# Substitutions in a nanobody directed at an ester cyclase

The target was an ester cyclase from an Anaerolineales bacterium.

Target sequence: MSSEQNKQIVRRFVAAGINGVDLATFDELVAEDVDFDAPPGLPRSREGWKQNRLLLQSGFPDAYWAEESVIGEGDTVVWRGVMTGTHTGDFFGIPATGRQIAVTATSMLRVQDGKIVWQRMNSDDLGMMTQLGVVTLPM

Starting nanobody sequence: EVKLVESGGGLVQPGGSLRLSCAASGSFLSPFLMGWYRQTPGKQRDLVADINIIGFIKYGDSVKGRFTISRDNTKNTVYLQMNSLKPEDTAVYYCYGLVFRFFEYWGQGTQVTVSS

Modelled complex:
């Protein structure tokens, strides 16, 4: 598939699967044995990724990833944007704080035969923890 | 800060059983992942078992079928039932907790000795 087709697959995945929490989109666009950047304790698989998204939903029901840029080369797509949300439920062991967050994330994905097969992500996790008040940095 | 408090270690004969418990306290944070590692002198800590808040479990290969991990999310407590104990299970057992992706917490360790 072309790099433009691969970029479109990732854009659909983010819009419907991630932002829309449409789990059927995971079945359409993600390989069953996808090697995604799973949190400790979750399997690296399509089912694990669905569970990861649902765990995020419980903590941030209004979670939204706003795209800033998408680039593609060969089978590789890089997605960059900002995740926003309001922390109103449990998030991986952090009880609701009521605070809003905005944190940057960059995700690198590989697409093969129209399906996402691999993903690694860097996000501003320290910024998230600071905005939630879980971490207080020395001034 | 999360504080992990272990209990239940001791001396047992081969083929015997022990039950370890570990409670997380001292913070409003509740570890997403809790579990047990063990260490013998001169070696790194090895995973024995872990369990996350939604029930996904992983066991170390040497303990599968003999050990059972369980968790009471309302008490932030993890349990390890150790059956069919062998001399090679002798180690210090450490409770482990993880909040989010990188806030790691360790207990002080409890000695388990399997000997005649």
């Amino acid at each position: 598939m072309s790099s433009e087709q691969n970029k479109q697959i990732v854009r659909r995945f983010v819009a419907a699967g991630i932002n829309g929490v449409d789990l059927a989109t995971f079945d359409e666009l993600v390989a069953e044995d996808v090697d995604f950047d799973a949190p400790p304790g979750l399997p690296r698989s399509r089912e694990g990724w669905k569970q990861n998204r649902l765990l995020l939903q419980s903590g941030f029901p209004d979670a939204y990833w706003a795209e800033e840029s998408v680039i593609g080369e060969g089978d590789t797509v890089v997605w960059r944007g900002v995740m926003t949300g309001t922390h109103t439920g449990d998030f991986f062991g952090i009880p609701a704080t009521g605070r809003q967050i905005a944190v940057t994330a960059t995700s690198m994905l590989r697409v093969q035969d129209g399906k996402i097969v691999w993903q690694r992500m860097n996000s501003d996790d320290l910024g998230m923890m600071t905005q939630l008040g879980v971490v207080t940095l020395p001034m | 800060e999360v504080k992990l408090v272990e209990s239940g270690g001791g001396l047992v004969q081969p083929g015997g059983s022990l039950r370890l418990s570990c409670a997380a306290s001292g913070s409003f944070l509740s570890p997403f992942l809790m579990g047990w590692y063990r260490q013998t002198p001169g070696k790194q800590r090895d995973l024995v078992a872990d369990i996350n808040i939604i029930g996904f479990i992983k066991y170390g290969d040497s303990v599968k079928g003999r050990f059972t991990i369980s968790r009471d999310n309302t008490k932030n407590t993890v349990y390890l039932q150790m059956n069919s104990l062998k001399p090679e299970d002798t180690a210090v057992y450490y409770c482990y907790g993880l909040v989010f992706r990188f806030f790691e917490y360790w207990g002080q360790g409890t000695q388990v000795t399997v000997s005649s």

All structures and outcomes described here were predicted computationally, and none was tested by experiment.

1. The first variant combined p.Phe28Thr in CDR1 with p.Phe100Tyr and p.Phe102Ile in CDR3. Binder Phe28 had rested on target Pro95, and Phe102 on target Asp125 and Met129. Phe100 had contacted target Phe91, Ile94, Asp125 and Met129, with a backbone hydrogen bond to Phe92. Predicted affinity was higher, and the variant became the current lead. Thr28 and Ile102 only grazed the target, whereas Tyr100 kept the backbone bond, exchanged target Ile94 for packing on Phe92 and Met128, and hydrogen-bonded to Asp125. The added hydroxyl may have helped, although its effect was not isolated.

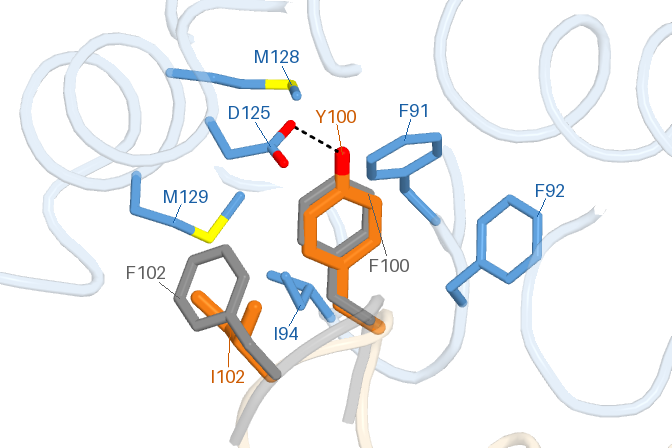
Substitutions p.Phe100Tyr and p.Phe102Ile, with old side chains in gray, new ones in orange, and target residues including Phe91, Asp125 and Met129 in blue. Here and below, any dashes link polar atoms that lie close in one sampled model; the discussion ignores those that don't recur across predictions.

2. Substitutions p.Phe56Leu, p.Val99Ile and p.Tyr100Ser were made together. In CDR2, Phe56 had lain against target Leu42, Pro43 and Gln51, while in CDR3, Val99 had met target Gly93 and Ile94, and Tyr100 had held the contacts just described. Predicted affinity was far lower than for the current lead. No reliable binding pose emerged; losing two aromatic rings was a plausible cause.

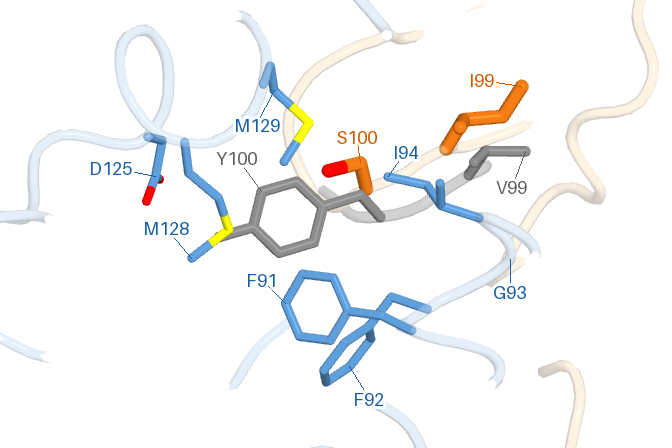
Substitutions p.Tyr100Ser and p.Val99Ile beside target Phe91, Phe92, Gly93 and Ile94.

3. The next variant paired p.Ile54Met with p.Tyr100Ser. Binder Ile54 had touched target Leu55, and Tyr100 had bridged target Phe91 and Phe92 to the helix bearing Asp125, Met128 and Met129. The pair gave a much lower predicted affinity. The nanobody could not be placed with confidence. Serine retains a hydroxyl but was probably too short to span this site, though the methionine may also have contributed.

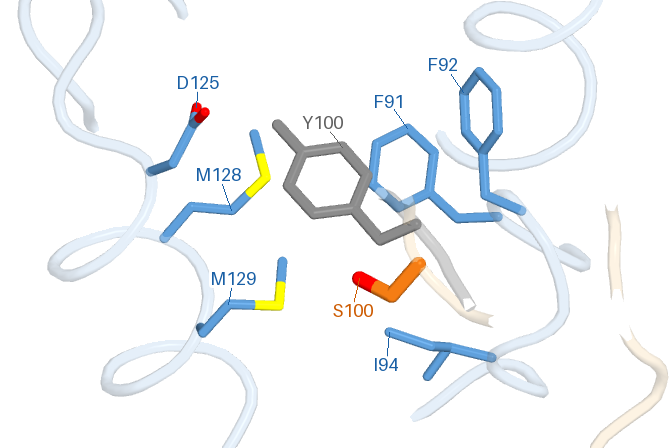
Substitution p.Tyr100Ser among target Phe91, Phe92, Asp125 and Met129.

4. CDR1 received p.Ser30Ala, p.Phe32Tyr and p.Leu33Phe. Ser30 had formed a backbone hydrogen bond with target Gly93, Phe32 had nestled against target Leu42, Leu55 and Phe92, and Leu33 had covered target Pro40 and Gly41. Predicted affinity was lower. Ala30 and Phe33 preserved their predecessors' contacts, while Tyr32 hydrogen-bonded to the backbone of target Pro40 and kept Phe92 but lost both leucines. A hydroxyl may have suited this hydrophobic patch poorly, although the three effects could not be separated.

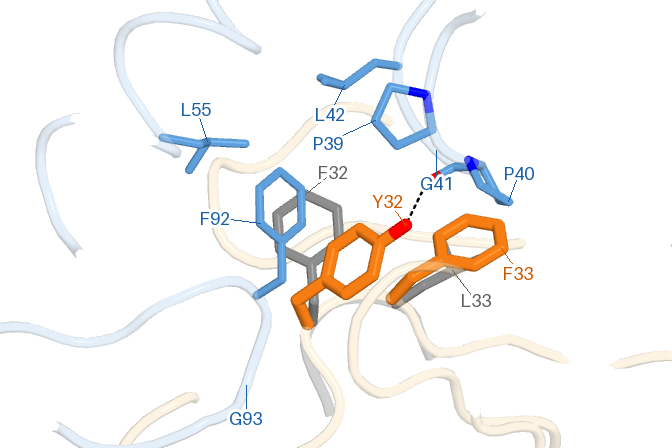
Substitutions p.Phe32Tyr and p.Leu33Phe with target Pro40, Gly41, Leu42, Leu55 and Phe92.

5. Two binder phenylalanines were exchanged through p.Phe32Val and p.Phe103Val. The former had contacted target Leu42, Leu55 and Phe92, and the latter, in CDR3, target Met129, Val134 and Val135. Predicted affinity fell sharply, and the model found no dependable arrangement of the complex. Valine is hydrophobic but much smaller, and presumably left one or both patches underfilled.

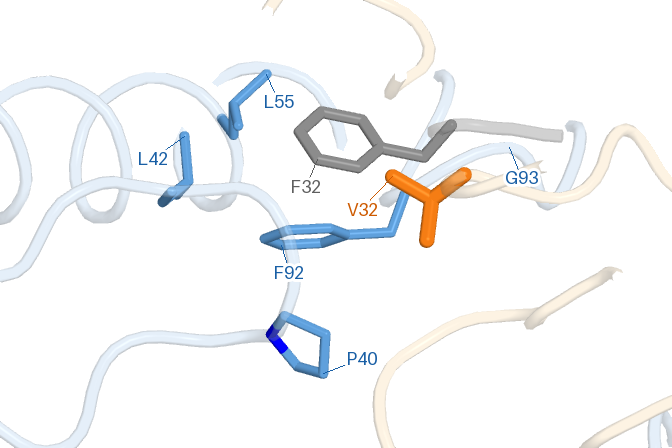
Substitution p.Phe32Val near target Leu42, Leu55 and Phe92.

6. Adjacent CDR3 residues were altered by p.Tyr100Lys and p.Arg101Ala. Tyr100 had lain between the target's Phe91 loop and Asp125 helix, whereas Arg101 had only brushed target Pro40 and Asp125. The variant was far below the current lead in predicted affinity. Its pose was uncertain. Lysine could in principle pair with an aspartate, but its flexible, charged chain was probably a poor replacement for a flat ring among hydrophobic residues.

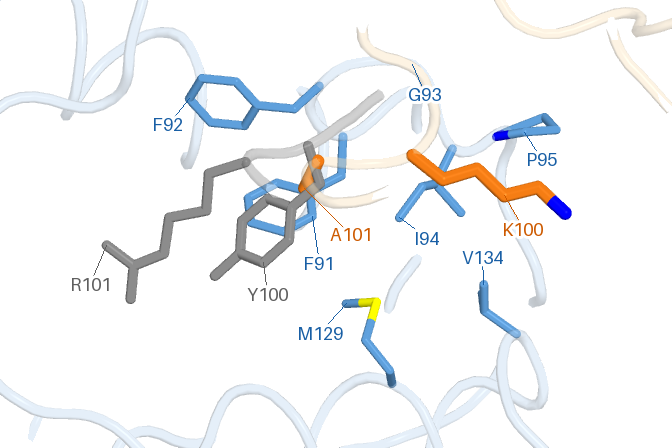
Substitutions p.Tyr100Lys and p.Arg101Ala, overlaid on the earlier design's pose, with target Phe91, Phe92, Ile94 and Met129.

7. This variant carried p.Ile54Tyr and p.Tyr100Leu. Binder Ile54 had leaned on target Leu55, and Tyr100 had combined hydrophobic packing with a hydrogen bond to target Asp125. A large drop in predicted affinity followed. No trustworthy contacts could be assigned. Hydrophobicity alone may have been insufficient at position 100, or the bulkier residue at 54 may have been hard to accommodate.

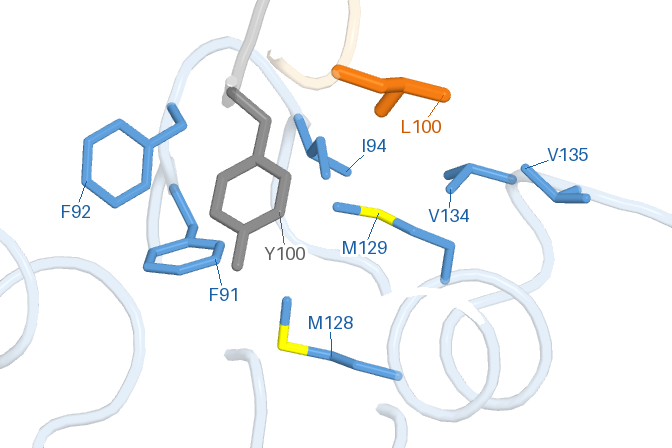
Substitution p.Tyr100Leu with target Phe91, Phe92, Met128 and Met129.

8. Substitutions p.Phe56Asp and p.Tyr100Val replaced the binder rings that had faced target Leu42, Pro43 and Gln51 and the site around target Phe91, respectively. Predicted affinity was again much lower, and the binding geometry was unresolved. A carboxylate beside largely nonpolar residues and a short side chain at position 100 were both likely liabilities.

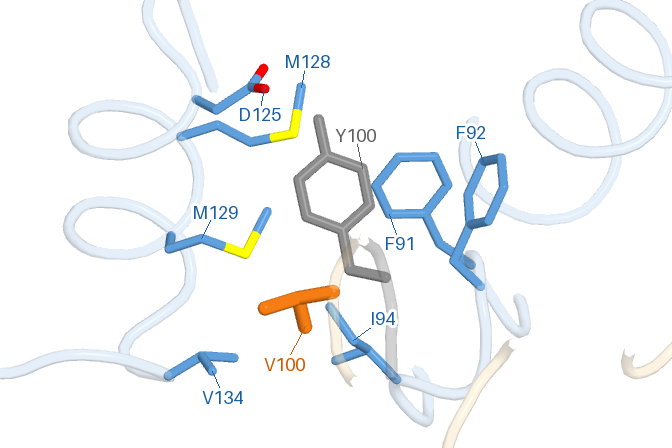
Substitution p.Tyr100Val near target Phe91, Phe92, Asp125 and Met129.

9. Next, p.Phe56Arg was combined with p.Ile102Thr. Binder Phe56 had covered target Leu42, Pro43 and Gln51, while Ile102 had scarcely reached target Met129. The result was a far lower predicted affinity. Arg56 retained target Leu42 and Pro43 but lost Gln51, Thr102 grazed target Asp125, and binder Arg101 gained a hydrogen bond to the backbone of target Asp37. These modest shifts did not fully explain the loss, which may have reflected the cost of placing polar groups against nonpolar surface.

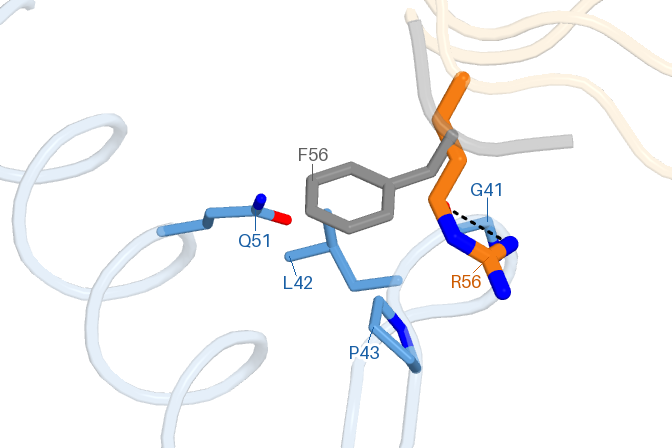
Substitution p.Phe56Arg beside target Gly41, Leu42, Pro43 and Gln51.

10. Another variant joined p.Thr28Ile to p.Tyr100Asn. Binder Thr28 had made only glancing contact with target Gly93 and Pro95, while Tyr100 had engaged target Phe91, Phe92, Asp125, Met128 and Met129. Predicted affinity was greatly reduced, with no well-defined pose. Asparagine can form hydrogen bonds, but probably could not replace the ring's packing surface.

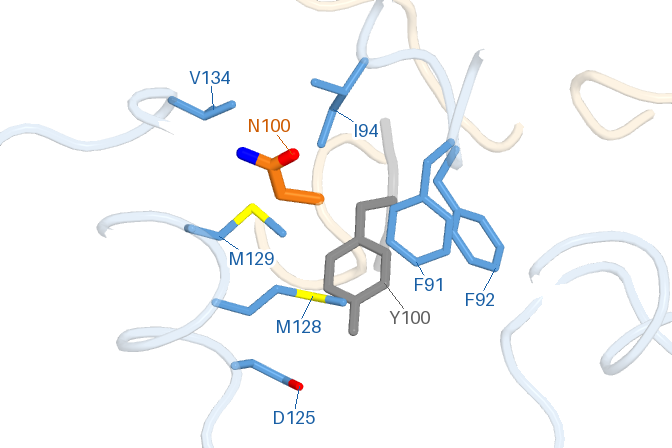
Substitution p.Tyr100Asn among target Phe91, Phe92, Asp125 and Met128.

11. Substitutions p.Ser30Lys and p.Ile53Ala were introduced into CDR1 and CDR2. Ser30 had bonded through its backbone to target Gly93, and Ile53 had made no consistent target contact. Predicted affinity rose, and this variant became the current lead. Lys30 kept the backbone bond, and Ala53 likewise had no steady partner, so the contacts did not explain the gain.

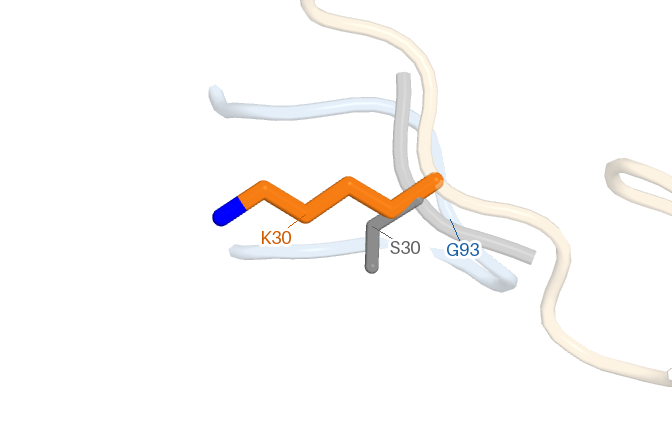
Substitution p.Ser30Lys next to target Gly93.

12. The new lead was modified by p.Leu29Pro and p.Leu33Ala. In CDR1, Leu29 had rested against target Ile94, and Leu33 against target Pro40 and Gly41. Predicted affinity was far lower. Pro29 still met target Ile94, but Ala33 hardly reached Pro40. Binder Thr28 settled onto target Pro95, and Val99 lost target Gly93. Reduced cover of the target loop, a proline-constrained CDR1 backbone, or both could have been responsible.

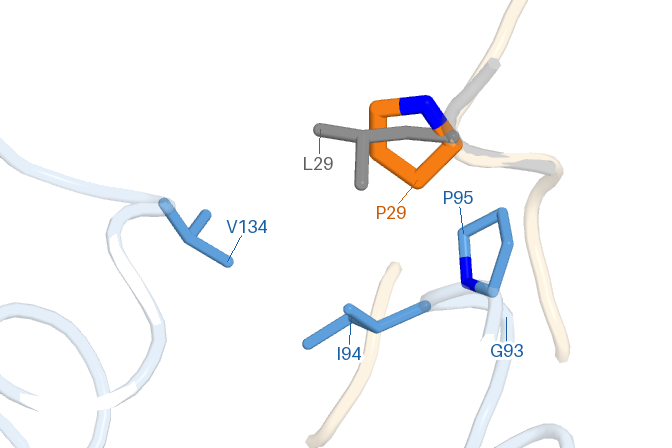
Substitution p.Leu29Pro with target Gly93, Ile94, Pro95 and Val134.

13. Substitution p.Leu29Ile was tested with p.Tyr100Thr. Binder Leu29 had touched target Ile94, and Tyr100 had packed against target Phe91, Phe92, Asp125 and Met129, hydrogen-bonding to Phe92 and Asp125. Predicted affinity dropped steeply. Ile29 made only marginal contacts, and Thr100 retained just target Met129. Binder Val99 lost target Gly93, while Arg101 gained a salt bridge and a hydrogen bond with target Asp37. These polar gains apparently could not offset the lost contacts.

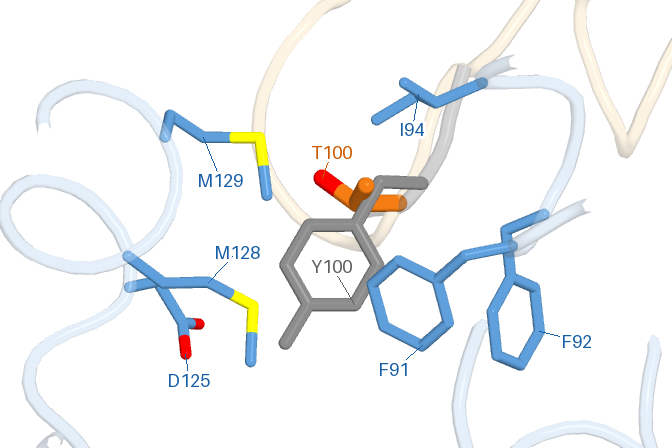
Substitution p.Tyr100Thr beside target Phe91, Phe92, Asp125 and Met129.

14. Two alanines were introduced by p.Asn52Ala and p.Leu98Ala. Asn52, in CDR2, had hydrogen-bonded to the backbone of target Gly41, and Leu98, in CDR3, had pressed on target Pro40. Predicted affinity was higher, making this variant the current lead. Ala52 packed against target Gly41, and Ala98 only skimmed Pro40. Binder Phe32 gained target Gly41 and Leu42, and Leu29 gained target Val134, whereas Val99 lost target Gly93 and Tyr100 lost both hydrogen bonds. The smaller side chains may have let the nanobody reseat with better packing, though neither could be credited alone.

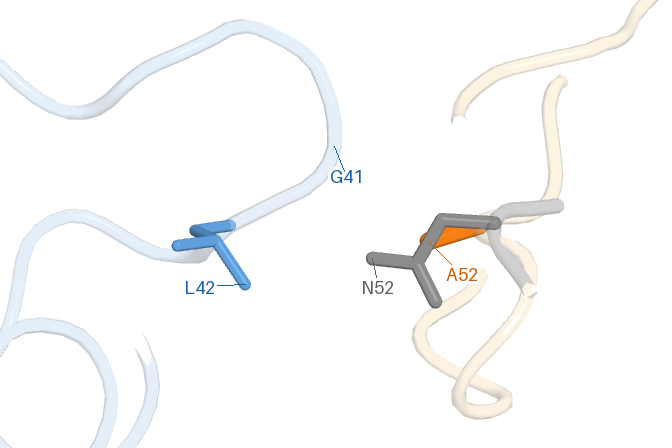
Substitution p.Asn52Ala near target Gly41 and Leu42.

15. Substitutions p.Lys30Phe and p.Tyr100Val were then combined. Binder Lys30 had maintained the backbone bond to target Gly93, and Tyr100 had lain against target Pro39, Phe91 and Phe92. Predicted affinity was much lower than for the current lead. Phe30 kept the bond, and Val100 retained both target phenylalanines but lost Pro39. Valine's shorter reach was a likely factor, although removing the lysine may also have mattered.

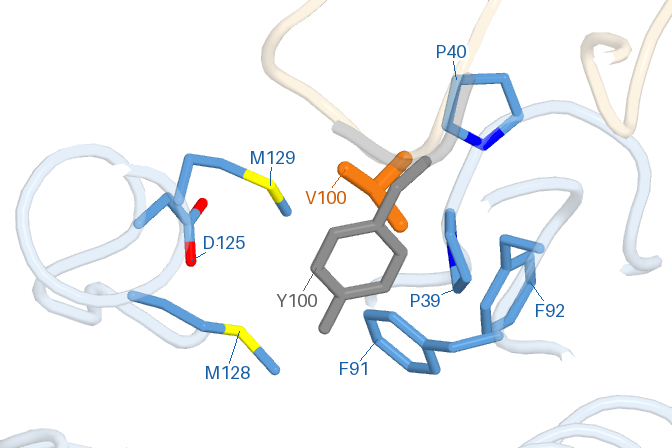
Substitution p.Tyr100Val with target Pro39, Pro40, Phe91 and Phe92.

The best design overall was variant 14, with a confidently modelled interface and a far higher predicted affinity than the starting nanobody. It carried p.Phe28Thr, p.Ser30Lys, p.Asn52Ala, p.Ile53Ala, p.Leu98Ala, p.Phe100Tyr and p.Phe102Ile.

Final nanobody sequence: EVKLVESGGGLVQPGGSLRLSCAASGSTLKPFLMGWYRQTPGKQRDLVADIAAIGFIKYGDSVKGRFTISRDNTKNTVYLQMNSLKPEDTAVYYCYGAVYRIFEYWGQGTQVTVSS

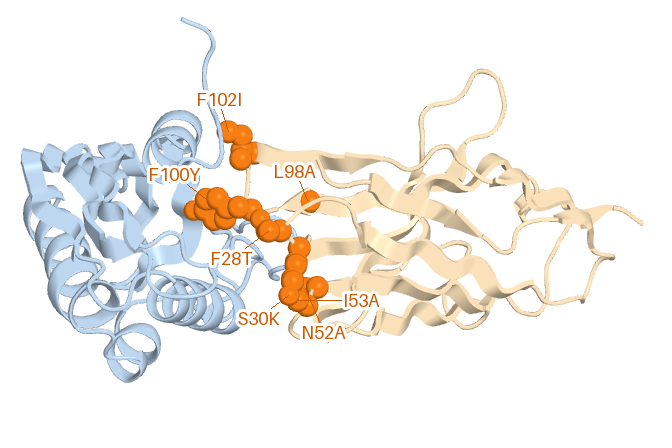
The whole final complex, with the target in pale blue, the nanobody in pale orange and side chains differing from the start as orange spheres.

Taken together, the predictions favored a largely hydrophobic interface built around aromatic side chains. These were binder Tyr100 against target Pro39, Phe91 and Phe92; Phe32 against target Gly41, Leu42, Leu55 and Phe92; Phe56 against target Leu42, Pro43 and Gln51; and Phe103 against target Met129, Val134 and Val135. Every variant with a nonaromatic residue at position 100 had far lower predicted affinity, although each also carried other changes. The ring probably mattered more than its hydrogen bonds, which the best design lacked.

Aliphatic binder residues at 29, 33, 54, 99 and 102 completed the packing, while position 30 supplied a backbone bond to target Gly93 and Arg101 a salt bridge to target Asp37. The predictions also favored alanine at 52 and 98, tested as a pair, beside target Pro40 and Gly41. With the caution that substitutions were never tested singly, they argued against removing the aromatic rings at 32, 56, 100 and 103, placing a hydroxyl at 32 or a charge at 56, and combining proline at 29 with a shortened side chain at 33.